Interface mutations in an antibody Fv modelled against a Planococcaceae IDEAL domain-containing protein

A largely helical surface on which leucines lie among aspartate, glutamate and lysine side chains poses a mixed chemical problem: a binder must cover nonpolar atoms while leaving the neighboring charges solvated or paired. The target here, an IDEAL domain-containing protein from Planococcaceae, presents such a site to an antibody Fv. All structures and binding effects are computed with a model rather than measured.

Target sequence: MIELYQKLWPQRAATAQIRTQEELEKYMLIELNDELTHPRVRKSKQQKLDLALLRISESDLSESEKTSLAALYKKLASQ

Starting Fv: VH: EVQLVESGGGLVQPGGSLRLSCAASGFTFSDYIMNWVRQAPGKGLEWVSWIYLKDLFIMYADSVKGRFTISRDNAKNSLSLQMNSLRDEDTAVYYCARKLTRRRDYAMDVWGQGTTVTVSS VL: DIQMTQSPSSVSASVGDRVTITCRASQGIGSGLAWYQQKPGKAPKFLIYAASNLASGVPSRFSGSGSGTDFTLTISSLQPEDFATYYCLQRYTTRWTFGGGTKVEIK

A model of the two together, with the target as the first chain:
Amino acid sequence: MIELYQKLWPQRAATAQIRTQEELEKYMLIELNDELTHPRVRKSKQQKLDLALLRISESDLSESEKTSLAALYKKLASQ
Amino acid sequence: EVQLVESGGGLVQPGGSLRLSCAASGFTFSDYIMNWVRQAPGKGLEWVSWIYLKDLFIMYADSVKGRFTISRDNAKNSLSLQMNSLRDEDTAVYYCARKLTRRRDYAMDVWGQGTTVTVSS
Amino acid sequence: DIQMTQSPSSVSASVGDRVTITCRASQGIGSGLAWYQQKPGKAPKFLIYAASNLASGVPSRFSGSGSGTDFTLTISSLQPEDFATYYCLQRYTTRWTFGGGTKVEIK
């Protein structure tokens, strides 16, 4: 799962440092909550989920890899 | 030859249902995000929905969300649109169109000829 | 949703004229814009992707430019077959939005 996420973001040096499932999920939650964006212009969690799913669909991952990564995003977004 | 052929349009009363189909040929269907785009008489184009994979990779315009269901069958090279709770404003020509998934810079490149849906009392 | 405003809504021009059509996005969309040509009774035809790249088979008299919010389609020398309605499309976000269209009429 960590490797699939890193393939999705090959230009991000920070994602190369992810070593554990807990770290992965923390990164994904920061993304889904739009935490690095000013609070007044943050996208909703659903908007961020939808953007992530589009990025996955447009990636070179296999269909099974896309499905697995999308399922994790969906699980985290429901929290 | 790449082809997309829509069918299933017709006349329906408000509150009714209709199912559109799009038959694809001449390309690897599973490589494409498939789309429905509609055009009301005398009006501009309105994007309706796209689908890549079932359930996880679907998006709808707000105007149709909850009433329309997009689906695809890659084994049959077919795209479908189930339209429920139809309204007068759903009257349009409905086009299917493809977008290559691995080209993020692309948009819809091949369209069908359209099928006409008329919703009237 | 991102709104796309096209102008003018229509233009009347002679064969050989330069025609310019603009599209403005309500938010920055990078270069996530396409142009389509549509003739009456026909499906739209793919003209330009990523704001400035010609689709396969599109004549070189068509060109696109812009990034961010302001985009332009130019026909350098209008031909009789260019009578059509032109639409921009943003596909930068997950819900895609067409402009209202620009009808080009040949004098």

Numbering is sequential along each chain and follows no antibody scheme. Binder residues are marked VH or VL, and unmarked residues belong to the target. Each mutant is made from and compared with the parent, the best design up to that point.

In the starting model, CDR-H2 supplies most of the interface, from VH Met59 at target Asp50 to VH Leu56 at target Lys74. VH Lys99 and VL Arg91 form salt bridges with target Glu58, and CDR-L3 lies over target Leu51 and Leu54.

(1) VH Leu53Trp + VL Thr94Arg is strongly disfavored by the calculation. In the parent, VH Leu53 in CDR-H2 rests against Glu63, and VL Thr94 in CDR-L3 sits among Asp50, Leu51 and Leu54. The mutant cannot be placed reliably on the target, so its contacts are unknown. Both side chains grow, and the arginine would bring a charge close to leucines, but the pair does not reveal which mutation is responsible. The starting design remains the parent.

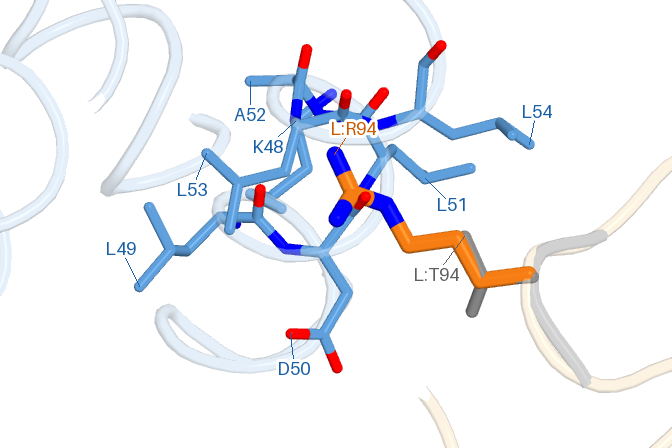
VL Thr94Arg, laid onto the earlier design's pose beside target Asp50, Leu51 and Leu54, with the old side chain in gray, the new one in orange and target residues in blue. These views use one predicted model apiece and draw its polar contacts as dashes; some don't hold up in repeat predictions, and the text doesn't count them.

(2) VH Phe57Ile is expected to help. The phenylalanine, in CDR-H2, spreads across target Leu53, Ile56, Ser57, Lys66 and Ala70, whereas the isoleucine meets only Leu53 and Ser57. Nearby, VH Leu53 gains contact with Lys66. A compact aliphatic group may fit against these helices more easily than a ring, even though it touches less of them. This mutant becomes the parent.

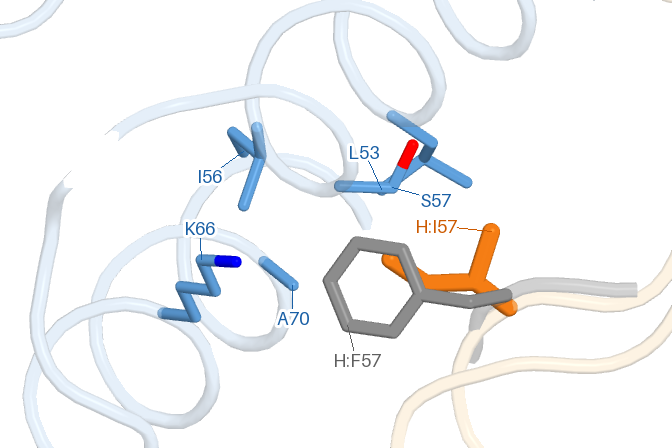
VH Phe57Ile with target Leu53, Ile56, Ser57, Lys66 and Ala70.

(3) VH Arg102Lys leaves predicted binding about the same. The arginine, in CDR-H3, has no consistent partner on the target, and the lysine only grazes the loop residues Ser59 and Asp60. A backbone hydrogen bond appears between VH Asp55 and Lys74, and VH Ile57 reaches Ala70, without evident benefit. Exchanging one cation for another at the rim plausibly matters little, and the mutation is not kept.

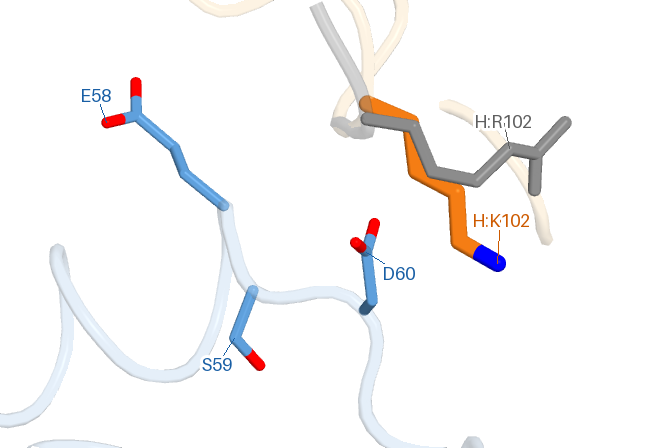
VH Arg102Lys with target Glu58, Ser59 and Asp60.

(4) With VL Thr94Ile, the Fv is about as likely to bind as the parent, by the model. Isoleucine, branched at the β carbon like threonine, holds on to Asp50 and Leu54 but loses Leu51. Elsewhere, hydrogen bonds link VH Ser30 to Glu63 and VH Asp55 to Lys74, VH Leu56 trades Thr67 for Lys66, and VH Met59 leaves Asp50. The threonine hydroxyl seems dispensable, although these gains and losses may simply cancel. The parent is unchanged.

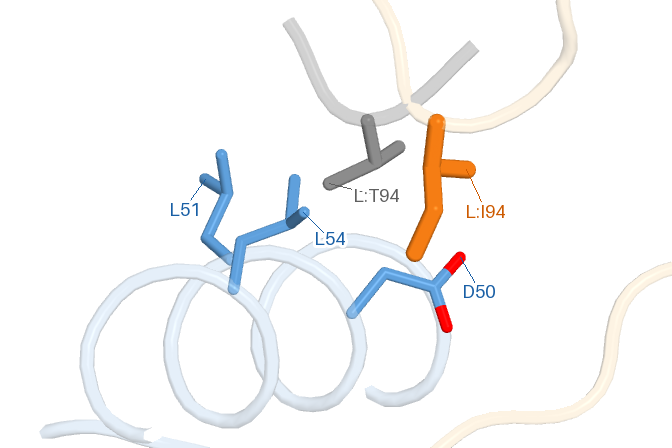
VL Thr94Ile with target Asp50, Leu51 and Leu54.

(5) VL Thr94Phe is expected to hurt severely. The threonine lies against Asp50, Leu51 and Leu54, but with phenylalanine the model finds no dependable arrangement of the complex. Since isoleucine is tolerated, hydrophobicity alone is an unlikely cause, and the position more probably lacks room for a rigid ring. Threonine is retained.

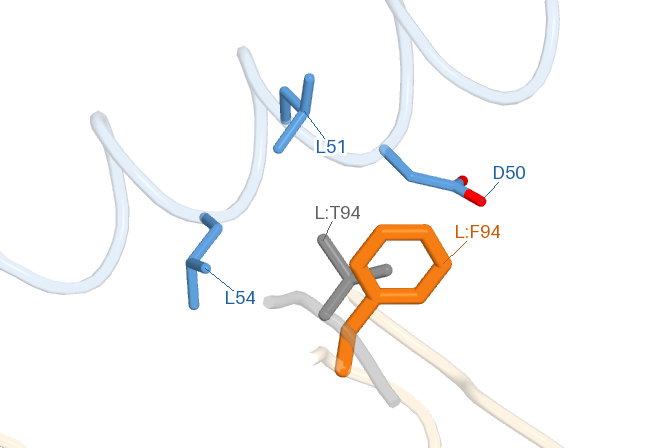
VL Thr94Phe with target Asp50, Leu51 and Leu54.

(6) The calculation strongly favors VH Thr101Ala + VH Arg104Lys. Within CDR-H3, VH Thr101 brushes Ser57, Glu58 and Lys66, and the alanine stays in light contact with Ser57 and Glu58. VH Arg104 lies against Glu58 and forms a salt bridge with it, while the lysine keeps the contact without the bridge. VH Asp55 gains a backbone hydrogen bond to Lys74, but that bond also appears in the neutral mutants 3 and 4. The contacts therefore do not explain so large a gain. Smaller side chains may let the loop settle more comfortably, though neither mutation can be credited alone. Both pass into the new parent.

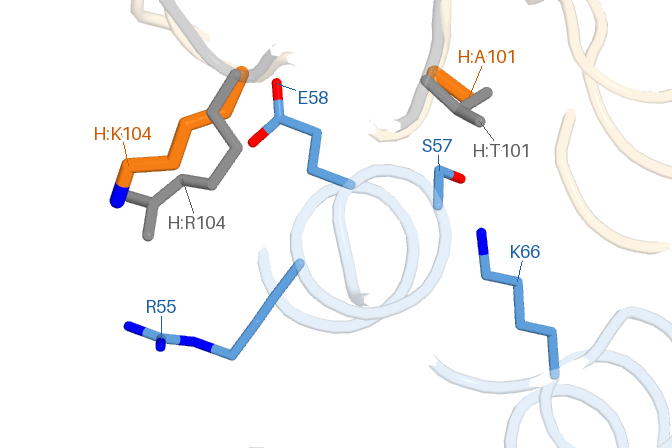
VH Thr101Ala + VH Arg104Lys with target Arg55, Ser57, Glu58 and Lys66.

(7) VH Tyr52Leu makes the Fv less likely to bind, by the model. The CDR-H2 tyrosine lies against Ser57 and Lys66 and forms a hydrogen bond with the lysine. Leucine, shorter and without a hydroxyl, retains only Ser57. The lost link to Lys66 is the probable cost, and the parent keeps its tyrosine.

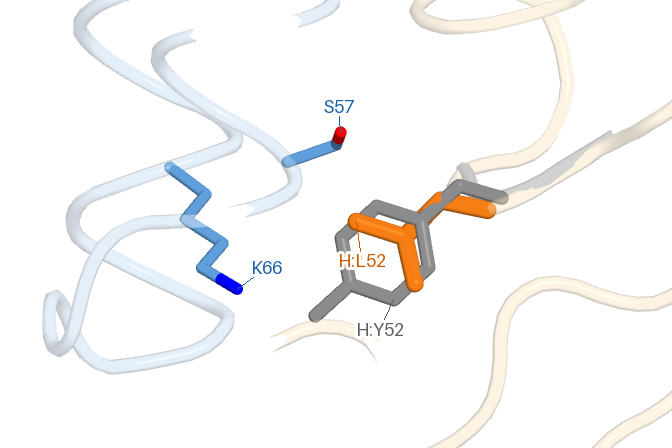
VH Tyr52Leu with target Ser57 and Lys66.

(8) VH Tyr52Leu + VH Ala101Ser is disfavored by the calculation. The leucine again touches Ser57 and gives up both the packing and the hydrogen bond at Lys66. The serine adds a glancing approach to Lys66 to the alanine's faint contacts with Ser57 and Glu58. A small hydroxyl group on CDR-H3 apparently cannot stand in for the tyrosine, and neither mutation is adopted.

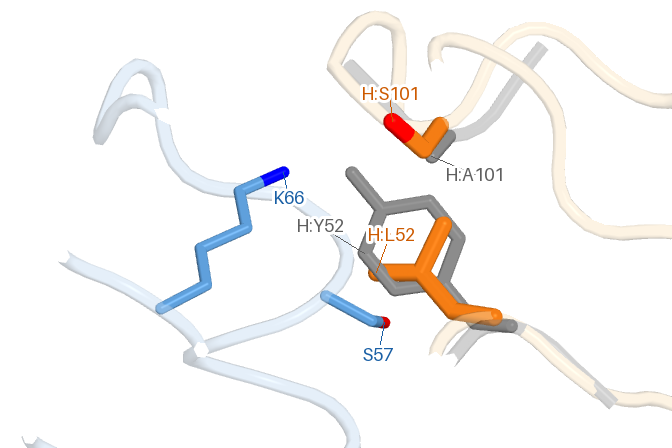
VH Tyr52Leu + VH Ala101Ser with target Ser57 and Lys66.

(9) VH Met59Arg is expected to hurt considerably. In the parent, this CDR-H2 methionine contacts target Asp50 and Leu53. Arginine stays against Asp50 and forms a salt bridge with it, but no longer reaches the leucine. The ion pair may not repay the cost of desolvating a guanidinium group beside a nonpolar patch, so a nearby acid is not sufficient reason to introduce a base. Methionine stays.

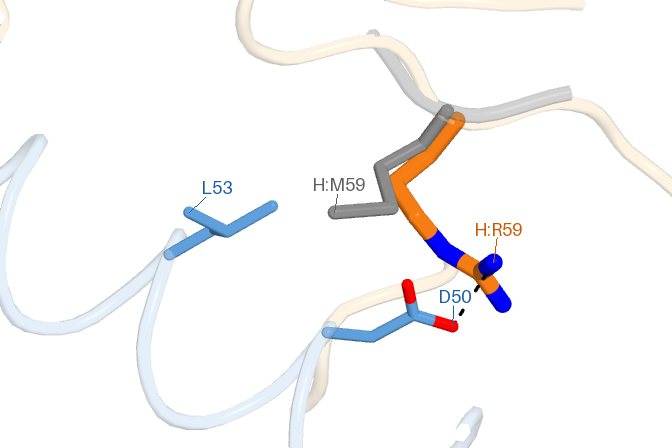
VH Met59Arg with target Asp50 and Leu53.

(10) The mutant VH Ser30Asn + VH Ile33Pro is less likely to bind, by the model. In CDR-H1, the serine just reaches Glu63 and the isoleucine just reaches Ser57, while neither replacement keeps a consistent contact. The Fv also moves on the target. VH Tyr52 gains packing and a hydrogen bond at Glu63 and VH Met59 meets Leu54, but VH Trp50 leaves Leu54 and the bond between VH Asp55 and Lys74 is lost. Proline could alter the loop backbone, although its effect is not separated from that of the asparagine. The parent stands.

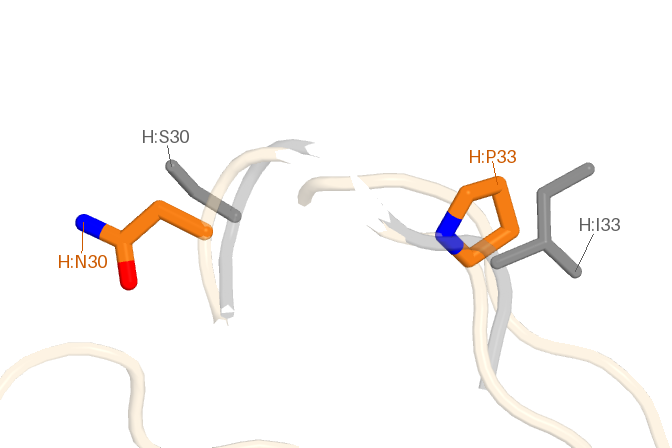
VH Ser30Asn + VH Ile33Pro, with the old binder laid onto the new pose and no target residue near enough to be drawn.

(11) The calculation strongly disfavors VH Ile57Trp. In the current parent, the isoleucine touches target Leu53 and Ala70. Tryptophan keeps these, adds Ile56 and Lys66, and forms a hydrogen bond to the backbone of target Leu53. However, VH Asp55 and VH Leu56 both lose their backbone hydrogen bonds to Lys74, with VH Leu56 now simply resting against it. The indole may wedge the CDR-H2 turn out of position. As with phenylalanine, a ring makes wider contact here yet ranks below isoleucine, which is kept.

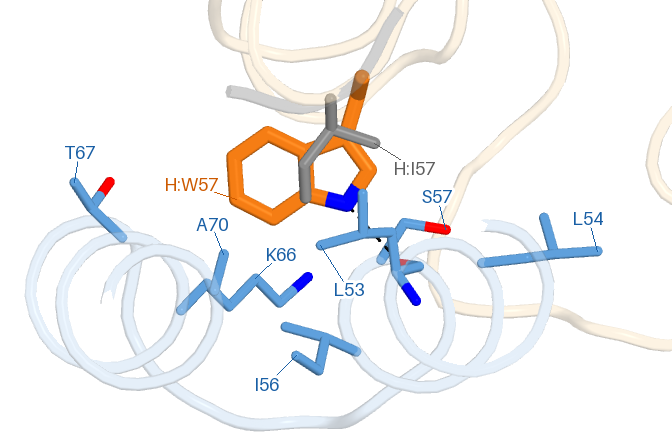
VH Ile57Trp with target residues including Leu53, Ile56, Lys66 and Ala70.

(12) VH Leu100Arg + VL Thr94Val is far less likely to bind, by the model. VH Leu100, in CDR-H3, has no stable contact with the target in the parent, while VL Thr94 meets Asp50, Leu51 and Leu54. The mutant's placement is too uncertain for contacts to be read. Valine is close to threonine in size, and isoleucine is tolerated in an earlier parent, so suspicion falls on the arginine, which might disturb CDR-H3 itself. That mutation is not tested alone, and both are set aside.

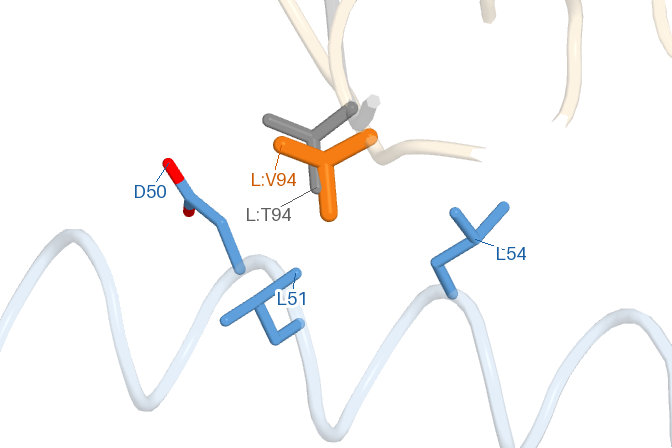
VL Thr94Val with target Asp50, Leu51 and Leu54.

(13) VL Thr93Leu is favored by the calculation. The CDR-L3 threonine only skims Leu54, whereas the leucine settles against Leu51. VH Ile57 also gains contact with Leu54. A longer nonpolar side chain plausibly helps by covering more of the target's leucine patch. This mutant becomes the parent.

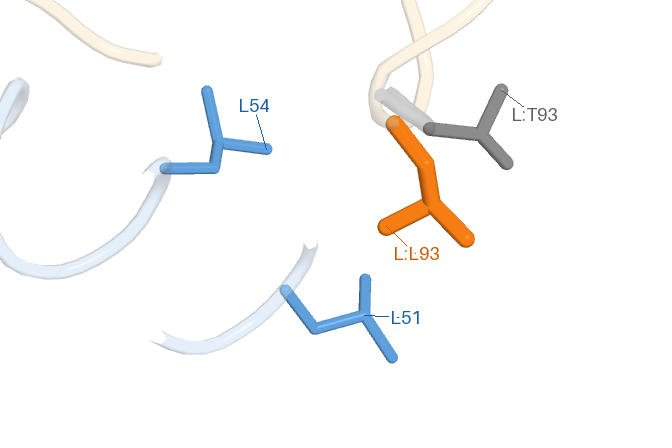
VL Thr93Leu with target Leu51 and Leu54.

(14) VH Tyr52Leu + VH Leu56Tyr is expected to hurt greatly. VH Leu52 keeps Ser57 but lacks the tyrosine's hold on Lys66. At VH position 56, also in CDR-H2, the contacts move from target Leu53, Lys66 and Ala70 to Thr67, Ala70 and Ala71, and the backbone hydrogen bond to Lys74 survives. VH Leu53 picks up Lys66, and VH Ile57 exchanges Leu54 for Ile56 and Ser57. Both mutated positions thus release Lys66, and the target leucines lose cover, which together may account for the large penalty. The parent is retained.

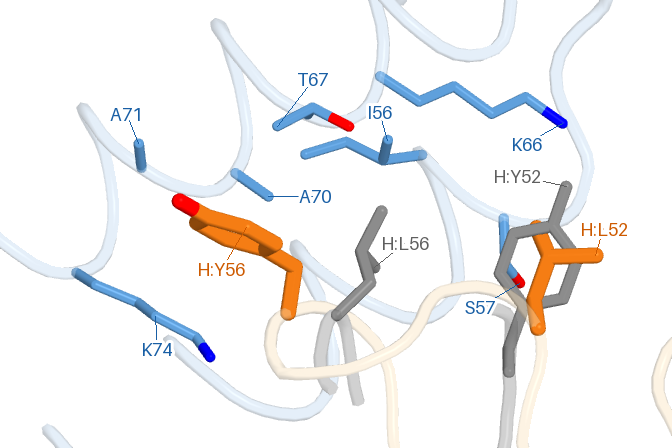
VH Tyr52Leu + VH Leu56Tyr with target residues including Ser57, Lys66, Thr67, Ala70, Ala71 and Lys74.

(15) VH Tyr52Leu, made alone in the current parent, is disfavored by the calculation. Once more Ser57 is kept, while the packing and hydrogen bond at Lys66 disappear. VH Leu53 gains Lys66, VH Leu56 slides from Lys66 to Thr67 and Ala71, and VH Ile57 loses Leu54. The penalty is smaller than in mutant 14, which suggests that VH Leu56Tyr adds a cost in that pair. The mutation is not carried forward.

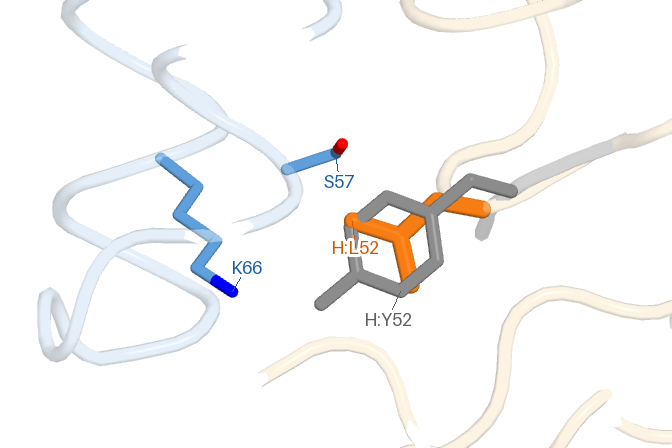
VH Tyr52Leu beside target Ser57 and Lys66.

(16) VH Lys104Asn is expected to hurt. Both side chains lie against Glu58, and in the mutant VL Arg91 gains a salt bridge to that glutamate while VH Ile57 loses Leu54. The local contacts offer little explanation. A positive charge on CDR-H3 near the glutamate may be useful even without a direct salt bridge, or the lost nonpolar contact may matter. Lysine remains.

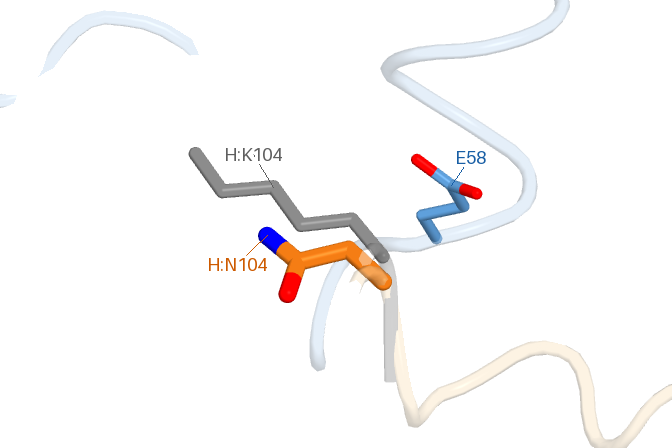
VH Lys104Asn with target Glu58.

(17) With VH Tyr52His + VH Arg102Tyr, the Fv is much less likely to bind, by the model. In the parent, VH Tyr52 engages Ser57 and Lys66, and VH Arg102 lightly skirts the stretch from Ser57 to Asp60. No trustworthy complex is obtained for the mutant. Histidine may be too short to reproduce the hydrogen bond to Lys66, and the second mutation removes a cation near acidic residues, but their contributions cannot be separated. Neither is kept.

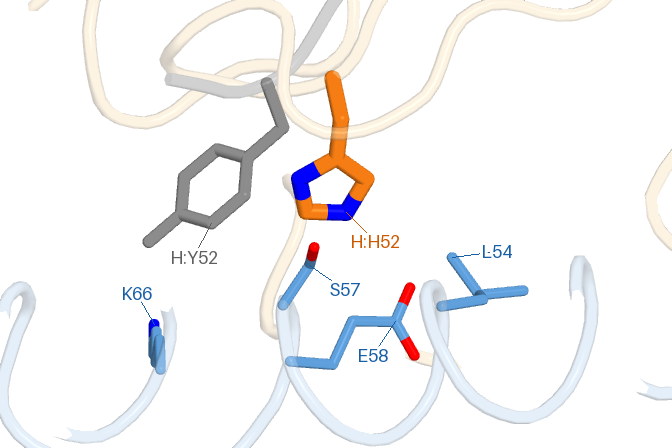
VH Tyr52His with target Leu54, Ser57, Glu58 and Lys66.

The best design overall is mutant 13, which carries VH Phe57Ile + VH Thr101Ala + VH Arg104Lys + VL Thr93Leu. The calculation strongly favors it over the starting Fv, and its interface is predicted with confidence.

Final Fv: VH: EVQLVESGGGLVQPGGSLRLSCAASGFTFSDYIMNWVRQAPGKGLEWVSWIYLKDLIIMYADSVKGRFTISRDNAKNSLSLQMNSLRDEDTAVYYCARKLARRKDYAMDVWGQGTTVTVSS VL: DIQMTQSPSSVSASVGDRVTITCRASQGIGSGLAWYQQKPGKAPKFLIYAASNLASGVPSRFSGSGSGTDFTLTISSLQPEDFATYYCLQRYLTRWTFGGGTKVEIK

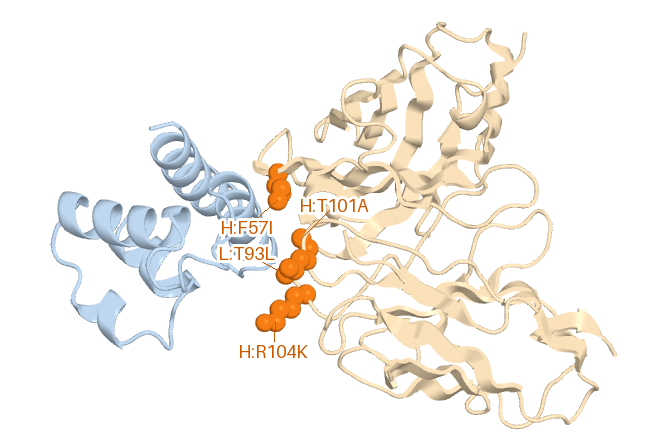
The whole final complex, with the target in pale blue, the binder in pale orange and the side chains that differ from the start as orange spheres.

Against this target, the predictions favor an interface carried by CDR-H2, with nonpolar cover over target Leu51, Leu53 and Leu54. VH Trp50, VH Leu56, VH Ile57 and VL Leu93 provide that cover, with a compact aliphatic side chain preferred at VH position 57 and leucine preferred to threonine at VL position 93. Beside Asp50, they favor methionine over arginine at VH position 59 and a modest β-branched residue, threonine or isoleucine, at VL position 94.

At the charged border, the predictions favor tyrosine at VH position 52, which both lies against Lys66 and forms a hydrogen bond with it. VH Leu53 meets Glu63, and VH Asp55 and VH Leu56 hold Lys74 through backbone hydrogen bonds. Near Glu58, the preferred combination is a small VH Ala101 with a cationic VH Lys104.

The changes predicted to be worth avoiding are aromatic rings at VH position 57 or VL position 94, arginine at VH position 59, asparagine at VH position 104 and loss of VH Tyr52. Wider contact or an added salt bridge is not in itself a sign of better predicted binding at this site.